# Designing a minibinder against PARK2 co-regulated

The site on the PARK2 co-regulated protein posed a familiar chemical problem: aromatic and aliphatic side chains lay close to charged and polar ones. A binder had to cover the oily surface without stranding groups that would otherwise interact with water.

Target sequence: MVEIEKLDYHHYLPLFFDGLCDTTHPYDFFARQGIHDMLEHGGMKILPVIPQLIIPIKNALNTRNKQIICTTLKVLQHLVVSADMVGEALVPYYRQILPVLNIFKNVNVNTGDGIDYSQQKRENIGDLIQETLEIFELYGGEDAFINIKYMIPTYESCIYN

Starting binder, a helical miniprotein of 87 residues: MKKKKMSRREIYRMKRFAIFLRDSVKVFLENTDALAEAMRNDPMYAGLSPEELKEEAKRFISSLKDFLKALEERLKELEEEEKELSQ

In silico complex, binder last:
Amino acid sequence: MVEIEKLDYHHYLPLFFDGLCDTTHPYDFFARQGIHDMLEHGGMKILPVIPQLIIPIKNALNTRNKQIICTTLKVLQHLVVSADMVGEALVPYYRQILPVLNIFKNVNVNTGDGIDYSQQKRENIGDLIQETLEIFELYGGEDAFINIKYMIPTYESCIYN
Amino acid sequence: MKKKKMSRREIYRMKRFAIFLRDSVKVFLENTDALAEAMRNDPMYAGLSPEELKEEAKRFISSLKDFLKALEERLKELEEEEKELSQ
Repeated sequence: MVEIEKLDYHHYLPLFFDGLCDTTHPYDFFARQGIHDMLEHGGMKILPVIPQLIIPIKNALNTRNKQIICTTLKVLQHLVVSADMVGEALVPYYRQILPVLNIFKNVNVNTGDGIDYSQQKRENIGDLIQETLEIFELYGGEDAFINIKYMIPTYESCIYN
Repeated sequence: MKKKKMSRREIYRMKRFAIFLRDSVKVFLENTDALAEAMRNDPMYAGLSPEELKEEAKRFISSLKDFLKALEERLKELEEEEKELSQ
């Protein structure tokens, strides 16, 4: 994308995150590309914007659309590792974004559309949830696990086996 | 259908955003290698084979041309609204 690093992060990063709920082709692609590029080049500009991203993230997860949720979880994994302190900054917001994931933690996503052939690329939403929560725990600091556990009681720590 | 009235500041921001999108679309239309690279990194296209990405890129070009037209129309609308606020 053209000169992404010159954009005002407080205005554009939340605007692109709003696009996570939008499945309108090809705008949805440009929203995801905007997120990707801003997270890759943002550095210290990312952390101050985190509070403005919470509502877009919450809305995307609350669509209960498996494809939107899976995409949003991948974006969250990228967000957490994109800059220092971001994982820790998300901990206070877990109660707003995590509870909906309980709906999908025990769902067999391999049969979400009926028959799932082994030749198709597949994405298990339960596995992706577990992977995302492990990254949240790894980067969220000392309070991450207990706050994840409050929201998702079946979560088992990647640190405490 | 009622249109939402925008402030001068909102019009300016929406205009800058539409210009940014339009210019990005033009880059991909002029450089399909850049488009393919962006698609390879997109979560929605993750794990597609090179052949699958090639087929998706062909469909994508048509969608980009339509999007470009829509963005150009949107920019004309925003420019007209901007002029009305100058009166």

None of these binders was made or assayed, and all structures and outcomes were computed. Each mutant was built from and compared with the baseline, the best design up to that point.

## 1. R13H + M44Q + F67D

Predicted binding was greatly reduced, and no reliable complex could be modelled. The binder's Arg13 had rested on target His11, Met44 on target Arg32 and Gln67, and Phe67 on target Pro26, Tyr27 and Phe30. Burying aspartate against those rings was a likely cost, though not separable from the other changes.

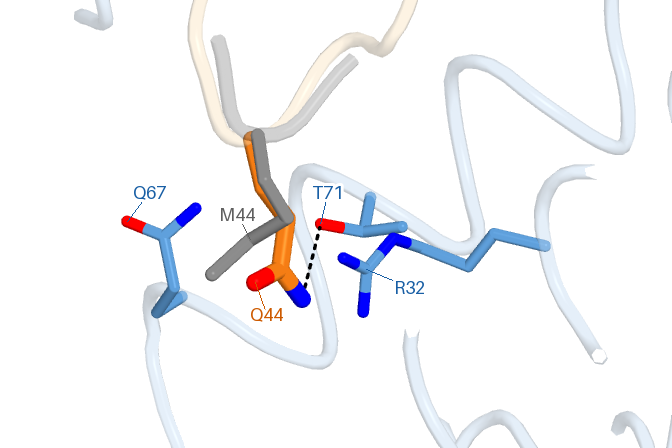
M44Q near target Arg32, Gln67 and Thr71, with the old side chain gray, the new one orange and target residues blue. In every panel, a dashed line is a polar contact in that particular model; some don't hold up in repeat predictions, and the text doesn't count them.

## 2. F20L + P43E + M44F

This mutant was a far better predicted binder and became the baseline. In helix 1, Leu20 gave up phenylalanine's contacts with target Met1, Ile4 and Leu7, kept Phe16 and gained Tyr12. In the binder's loop, Pro43 had simply leaned on target Lys74; Glu43 formed a salt bridge with it, hydrogen-bonded to Thr71 and packed against Arg32. Phe44 kept methionine's partners. The new charge pairing plausibly helped, but the credit could not be divided.

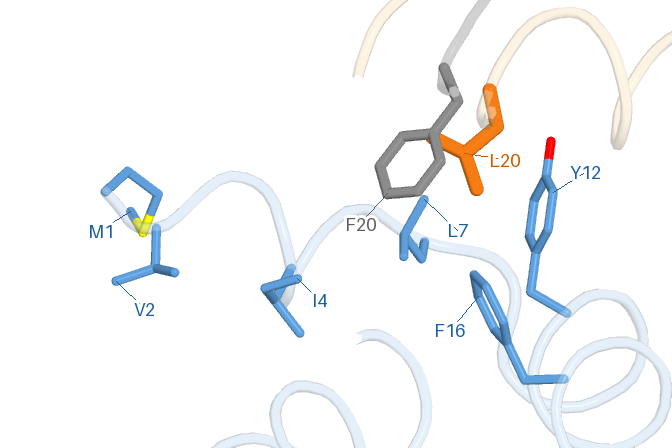
F20L among target Met1, Ile4, Leu7, Tyr12 and Phe16.

## 3. R16E + F28Y + F44V

Together, these changes were predicted to be harmless but no improvement, so the baseline stayed. Binder Glu16 gained a hydrogen bond to target Tyr12, and Tyr28 gained one to target Gln33, while the smaller Val44 lost target Gln67. Gains and losses may have cancelled, or each may have mattered little.

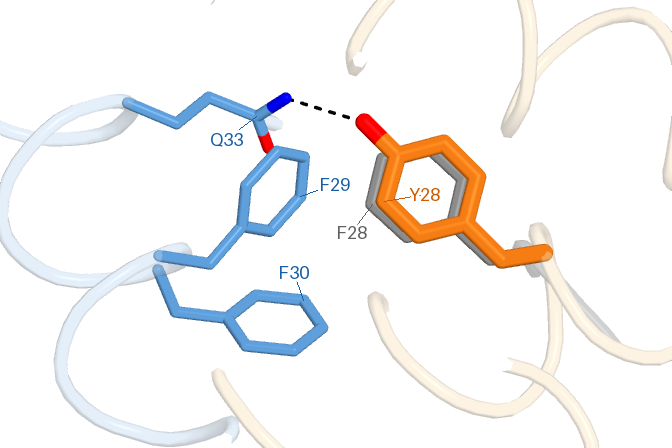
F28Y beside target Phe29, Phe30 and Gln33.

## 4. R16Q + F17Y + E43P

The modelled interaction got weaker. Restoring proline at binder position 43 removed the salt bridge to target Lys74 and the hydrogen bond to Thr71. Binder Tyr17 kept target Leu15 and Phe16 but lost Tyr12, and Gln16, like the arginine before it, only grazed the target. Either the polar or the aromatic loss could have been responsible.

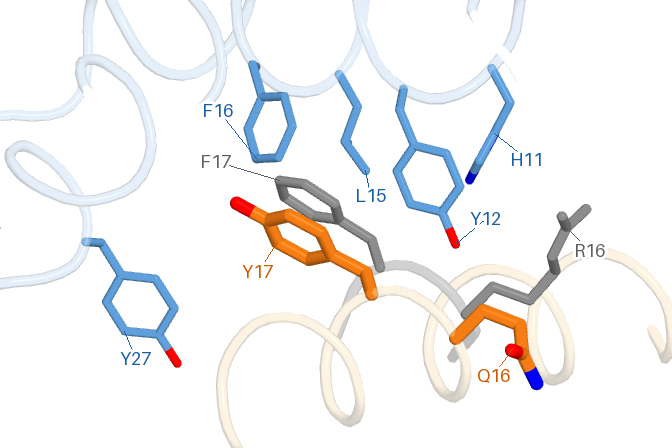
F17Y and R16Q near target His11, Tyr12, Leu15, Phe16 and Tyr27.

## 5. S24W + S63Q + L64W

This combination was predicted to be severely damaging and gave no trustworthy structure. Binder Ser24 and Leu64 had both touched target Phe30, so two tryptophans may have overcrowded that spot. The binder also lost Ser63, its hydrogen-bonding partner for target His25.

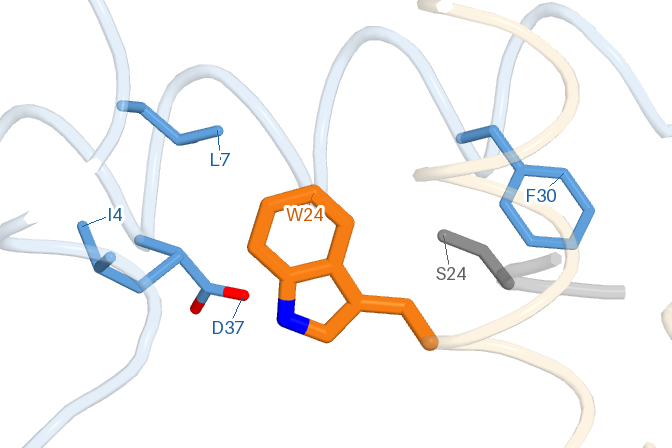
S24W overlaid on the baseline pose, near target Ile4, Leu7, Phe30 and Asp37.

## 6. F28V + F44E + F60N

A much poorer predicted binder resulted, with its placement uncertain. Its phenylalanines had covered target Phe30 (from position 28), Arg32 and Gln67 (from 44), and His25, Pro26 and Phe29 (from 60). Smaller or polar replacements probably buried too little surface.

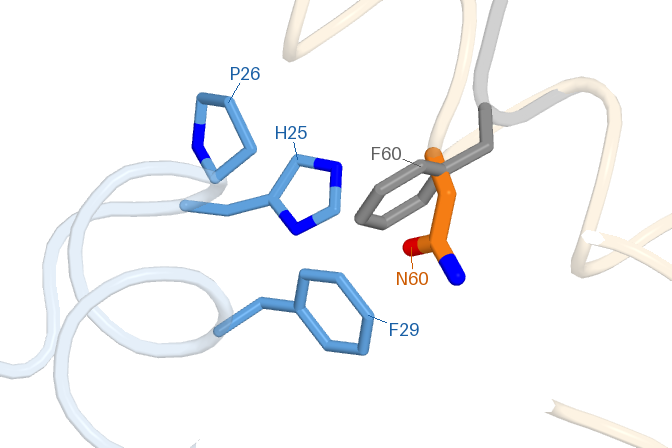
F60N superposed on the baseline pose, facing target His25, Pro26 and Phe29.

## 7. A38V + F60L + L64A

Predicted binding fell sharply. Binder Val38 packed on target Phe29 and Gln33, which alanine had hardly reached. In helix 3, however, Leu60 lost target His25 and Pro26, and Ala64 also lost Pro26. Other contacts shifted too, suggesting that the shorter side chains loosened the fit.

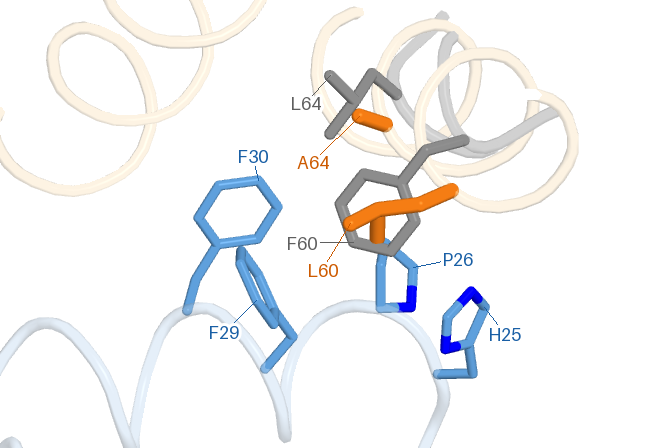
F60L and L64A opposite target His25, Pro26, Phe29 and Phe30.

## 8. L35V + F60I + S63H

These changes were predicted to be very harmful, leaving no dependable model of the complex. Binder Leu35 had touched target Phe29, Phe60 had spanned target His25, Pro26 and Phe29, and Ser63 had hydrogen-bonded to His25. Valine and isoleucine branch near the backbone and may have lacked the necessary reach.

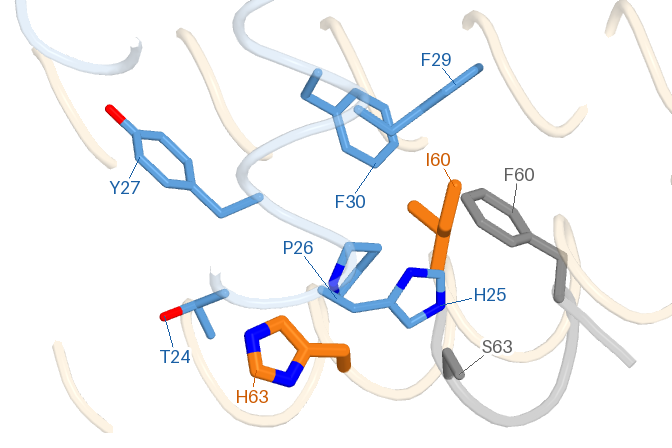
F60I and S63H placed on the baseline pose, near target His25, Pro26, Phe29 and Phe30.

## 9. R16Y + D42E + S63I

The modelled interaction became much weaker. Binder Glu42 preserved aspartate's salt bridge to target Arg32, but neighboring Glu43 lost its hold on target Arg32 and Thr71, perhaps because the longer side chain moved the loop. Binder Ile63 traded the hydrogen bond to target His25 for packing on His25 and Pro26, while Tyr16 merely brushed target Leu7.

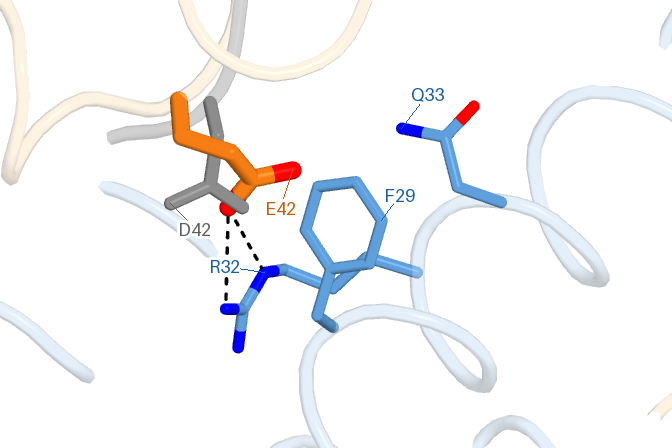
D42E near target Phe29, Arg32 and Gln33, with the old binder laid onto the new pose.

## 10. F28W + E43D + F60Y

Predicted binding was strongly reduced, and the binding mode was unresolved. Each change kept its chemical class but altered its shape. The binder's shorter Asp43 might have missed target Thr71 and Lys74, while Trp28 and Tyr60 might have crowded target Phe30 and Phe29, respectively.

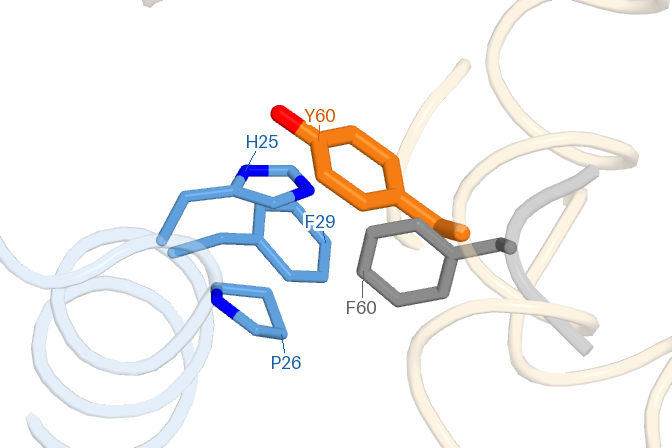
F60Y next to target His25, Pro26 and Phe29.

## 11. R13W

This change was predicted to be advantageous and was carried into the baseline. Binder Arg13 had packed only on target His11. Trp13 spread across Asp8, His11 and Tyr12 and hydrogen-bonded to His11, as did binder Arg9. The indole probably suited this patch because it combines a broad, flat face with a hydrogen-bond donor.

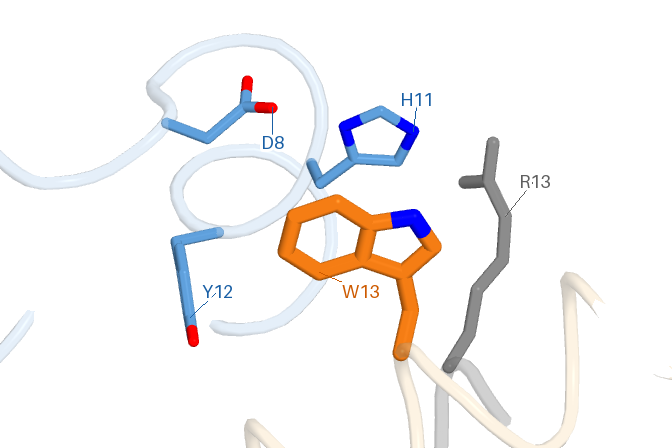
R13W against target Asp8, His11 and Tyr12.

## 12. F17A

The mutant was a far poorer predicted binder and could not be positioned with confidence. In helix 1, Phe17 had nestled among target Tyr12, Leu15 and Phe16. A lone methyl group presumably left this hydrophobic pocket unfilled, and no second change could share the blame.

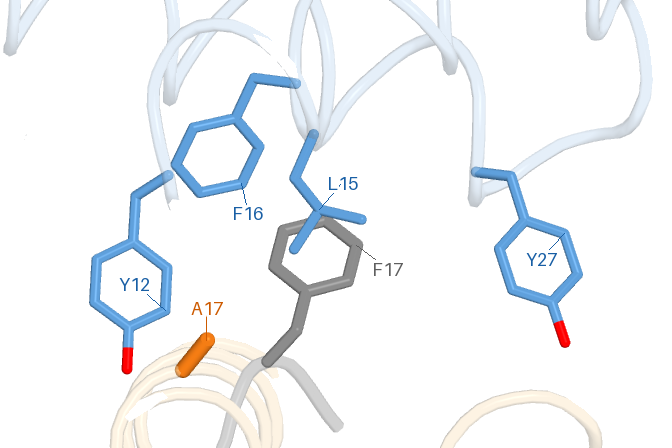
F17A amid target Tyr12, Leu15, Phe16 and Tyr27.

## 13. R9L + F60L + F67I

The changes were predicted to be highly damaging, and the model gave no credible arrangement. Binder Leu9 could not reproduce arginine's hydrogen bond to target His11. Helix 3 also lost both rings that had covered target Pro26 and its aromatic neighbors, probably thinning the hydrophobic interface.

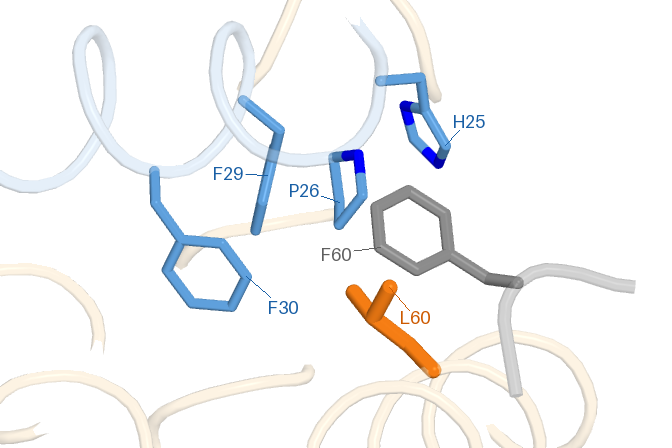
F60L near target His25, Pro26, Phe29 and Phe30.

## 14. F17I + A38P + F60Y

Predicted binding dropped steeply, with no reliable structure to inspect. Binder Ile17 lacked the ring that had met target Tyr12, Leu15 and Phe16. Pro38 may have distorted helix 2, since proline has no backbone NH, and Tyr60 added a hydroxyl where phenylalanine had packed on target His25, Pro26 and Phe29.

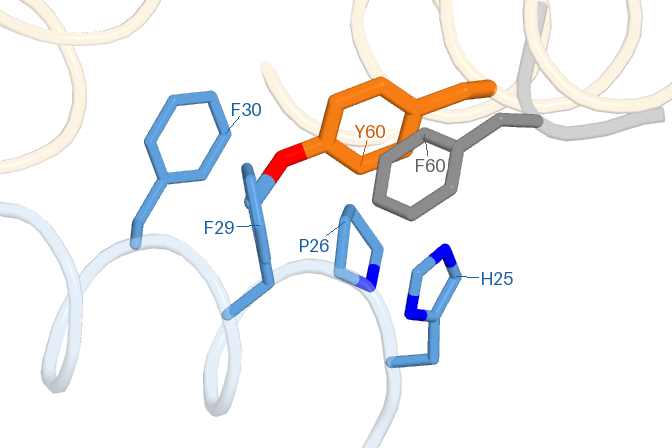
F60Y beside target His25, Pro26, Phe29 and Phe30.

## 15. D42I

The modelled interaction got far weaker. Binder Ile42 packed on target Phe29, Arg32 and Gln33 but could not form aspartate's salt bridge to Arg32. Binder Glu43 and Phe44 both lost Arg32, and Phe44 also lost target Gln67. The aspartate therefore seemed to help position the whole loop, which extra hydrophobic contact did not make up for.

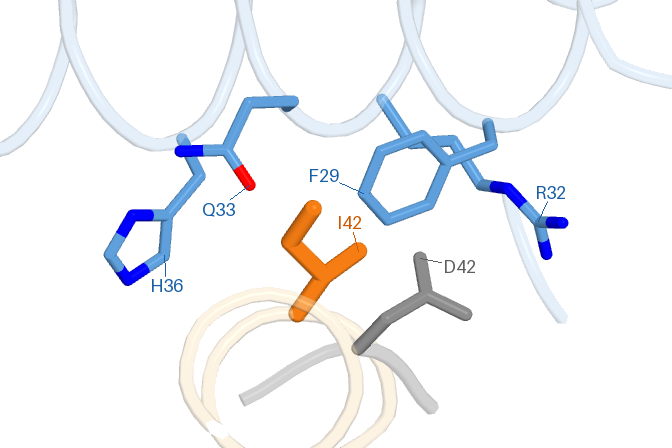
D42I facing target Phe29, Arg32, Gln33 and His36.

## 16. A38N

This change was predicted to be very harmful, and no convincing complex emerged. Binder Ala38 had only skimmed target Phe29 and Gln33, so its contacts did not explain the loss. Asparagine's weaker preference for helices was one possible cause.

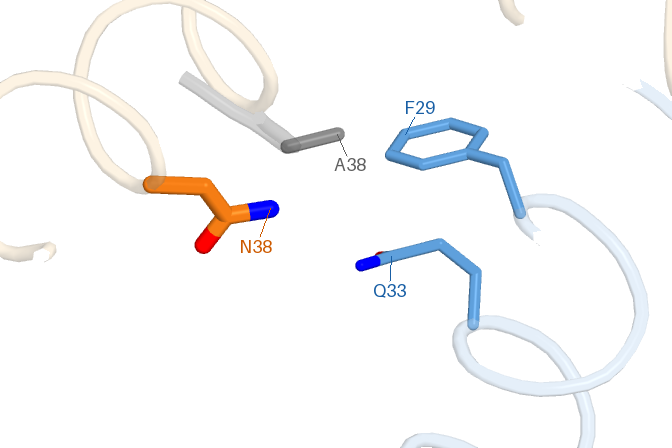
A38N overlaid on the baseline pose, near target Phe29 and Gln33.

## What the predictions favored

The best design, from mutant 11, carried R13W + F20L + P43E + M44F. It was a far better predicted binder than the starting design, with a confidently modelled interface.

Final sequence: MKKKKMSRREIYWMKRFAILLRDSVKVFLENTDALAEAMRNDEFYAGLSPEELKEEAKRFISSLKDFLKALEERLKELEEEEKELSQ

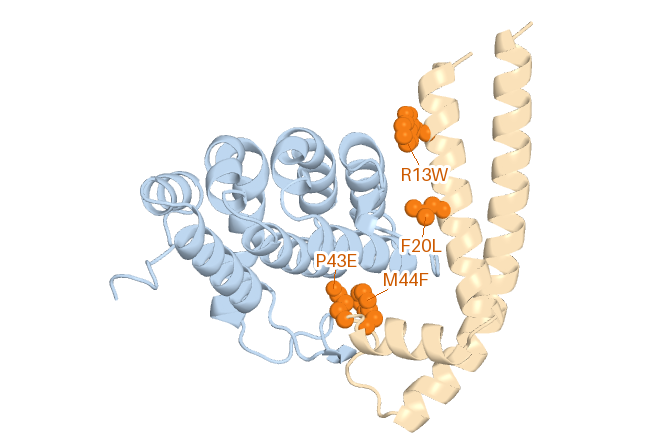
The final complex, with the target pale blue, the binder pale orange and the side chains that differ from the start as orange spheres.

Along binder helix 1, the predictions favored a broad, hydrogen-bonding ring at position 13 against target His11 and Tyr12. They also favored a bulky hydrophobe at 17, best met by phenylalanine, with Leu20 beside it on target Tyr12 and Phe16.

In the binder's loop, they favored acids facing the target's positive charges: Asp42 for Arg32 and Glu43 for Lys74. In helix 3, they favored keeping Phe60, Leu64 and Phe67 over the target surface from His25 to Phe30, with Ser63 hydrogen-bonded to His25, although these residues were only ever changed in combination.

The clearest things to avoid, each predicted to be harmful on its own, were shrinking binder Phe17 to alanine, replacing Asp42 with hydrophobic isoleucine and putting asparagine in place of Ala38.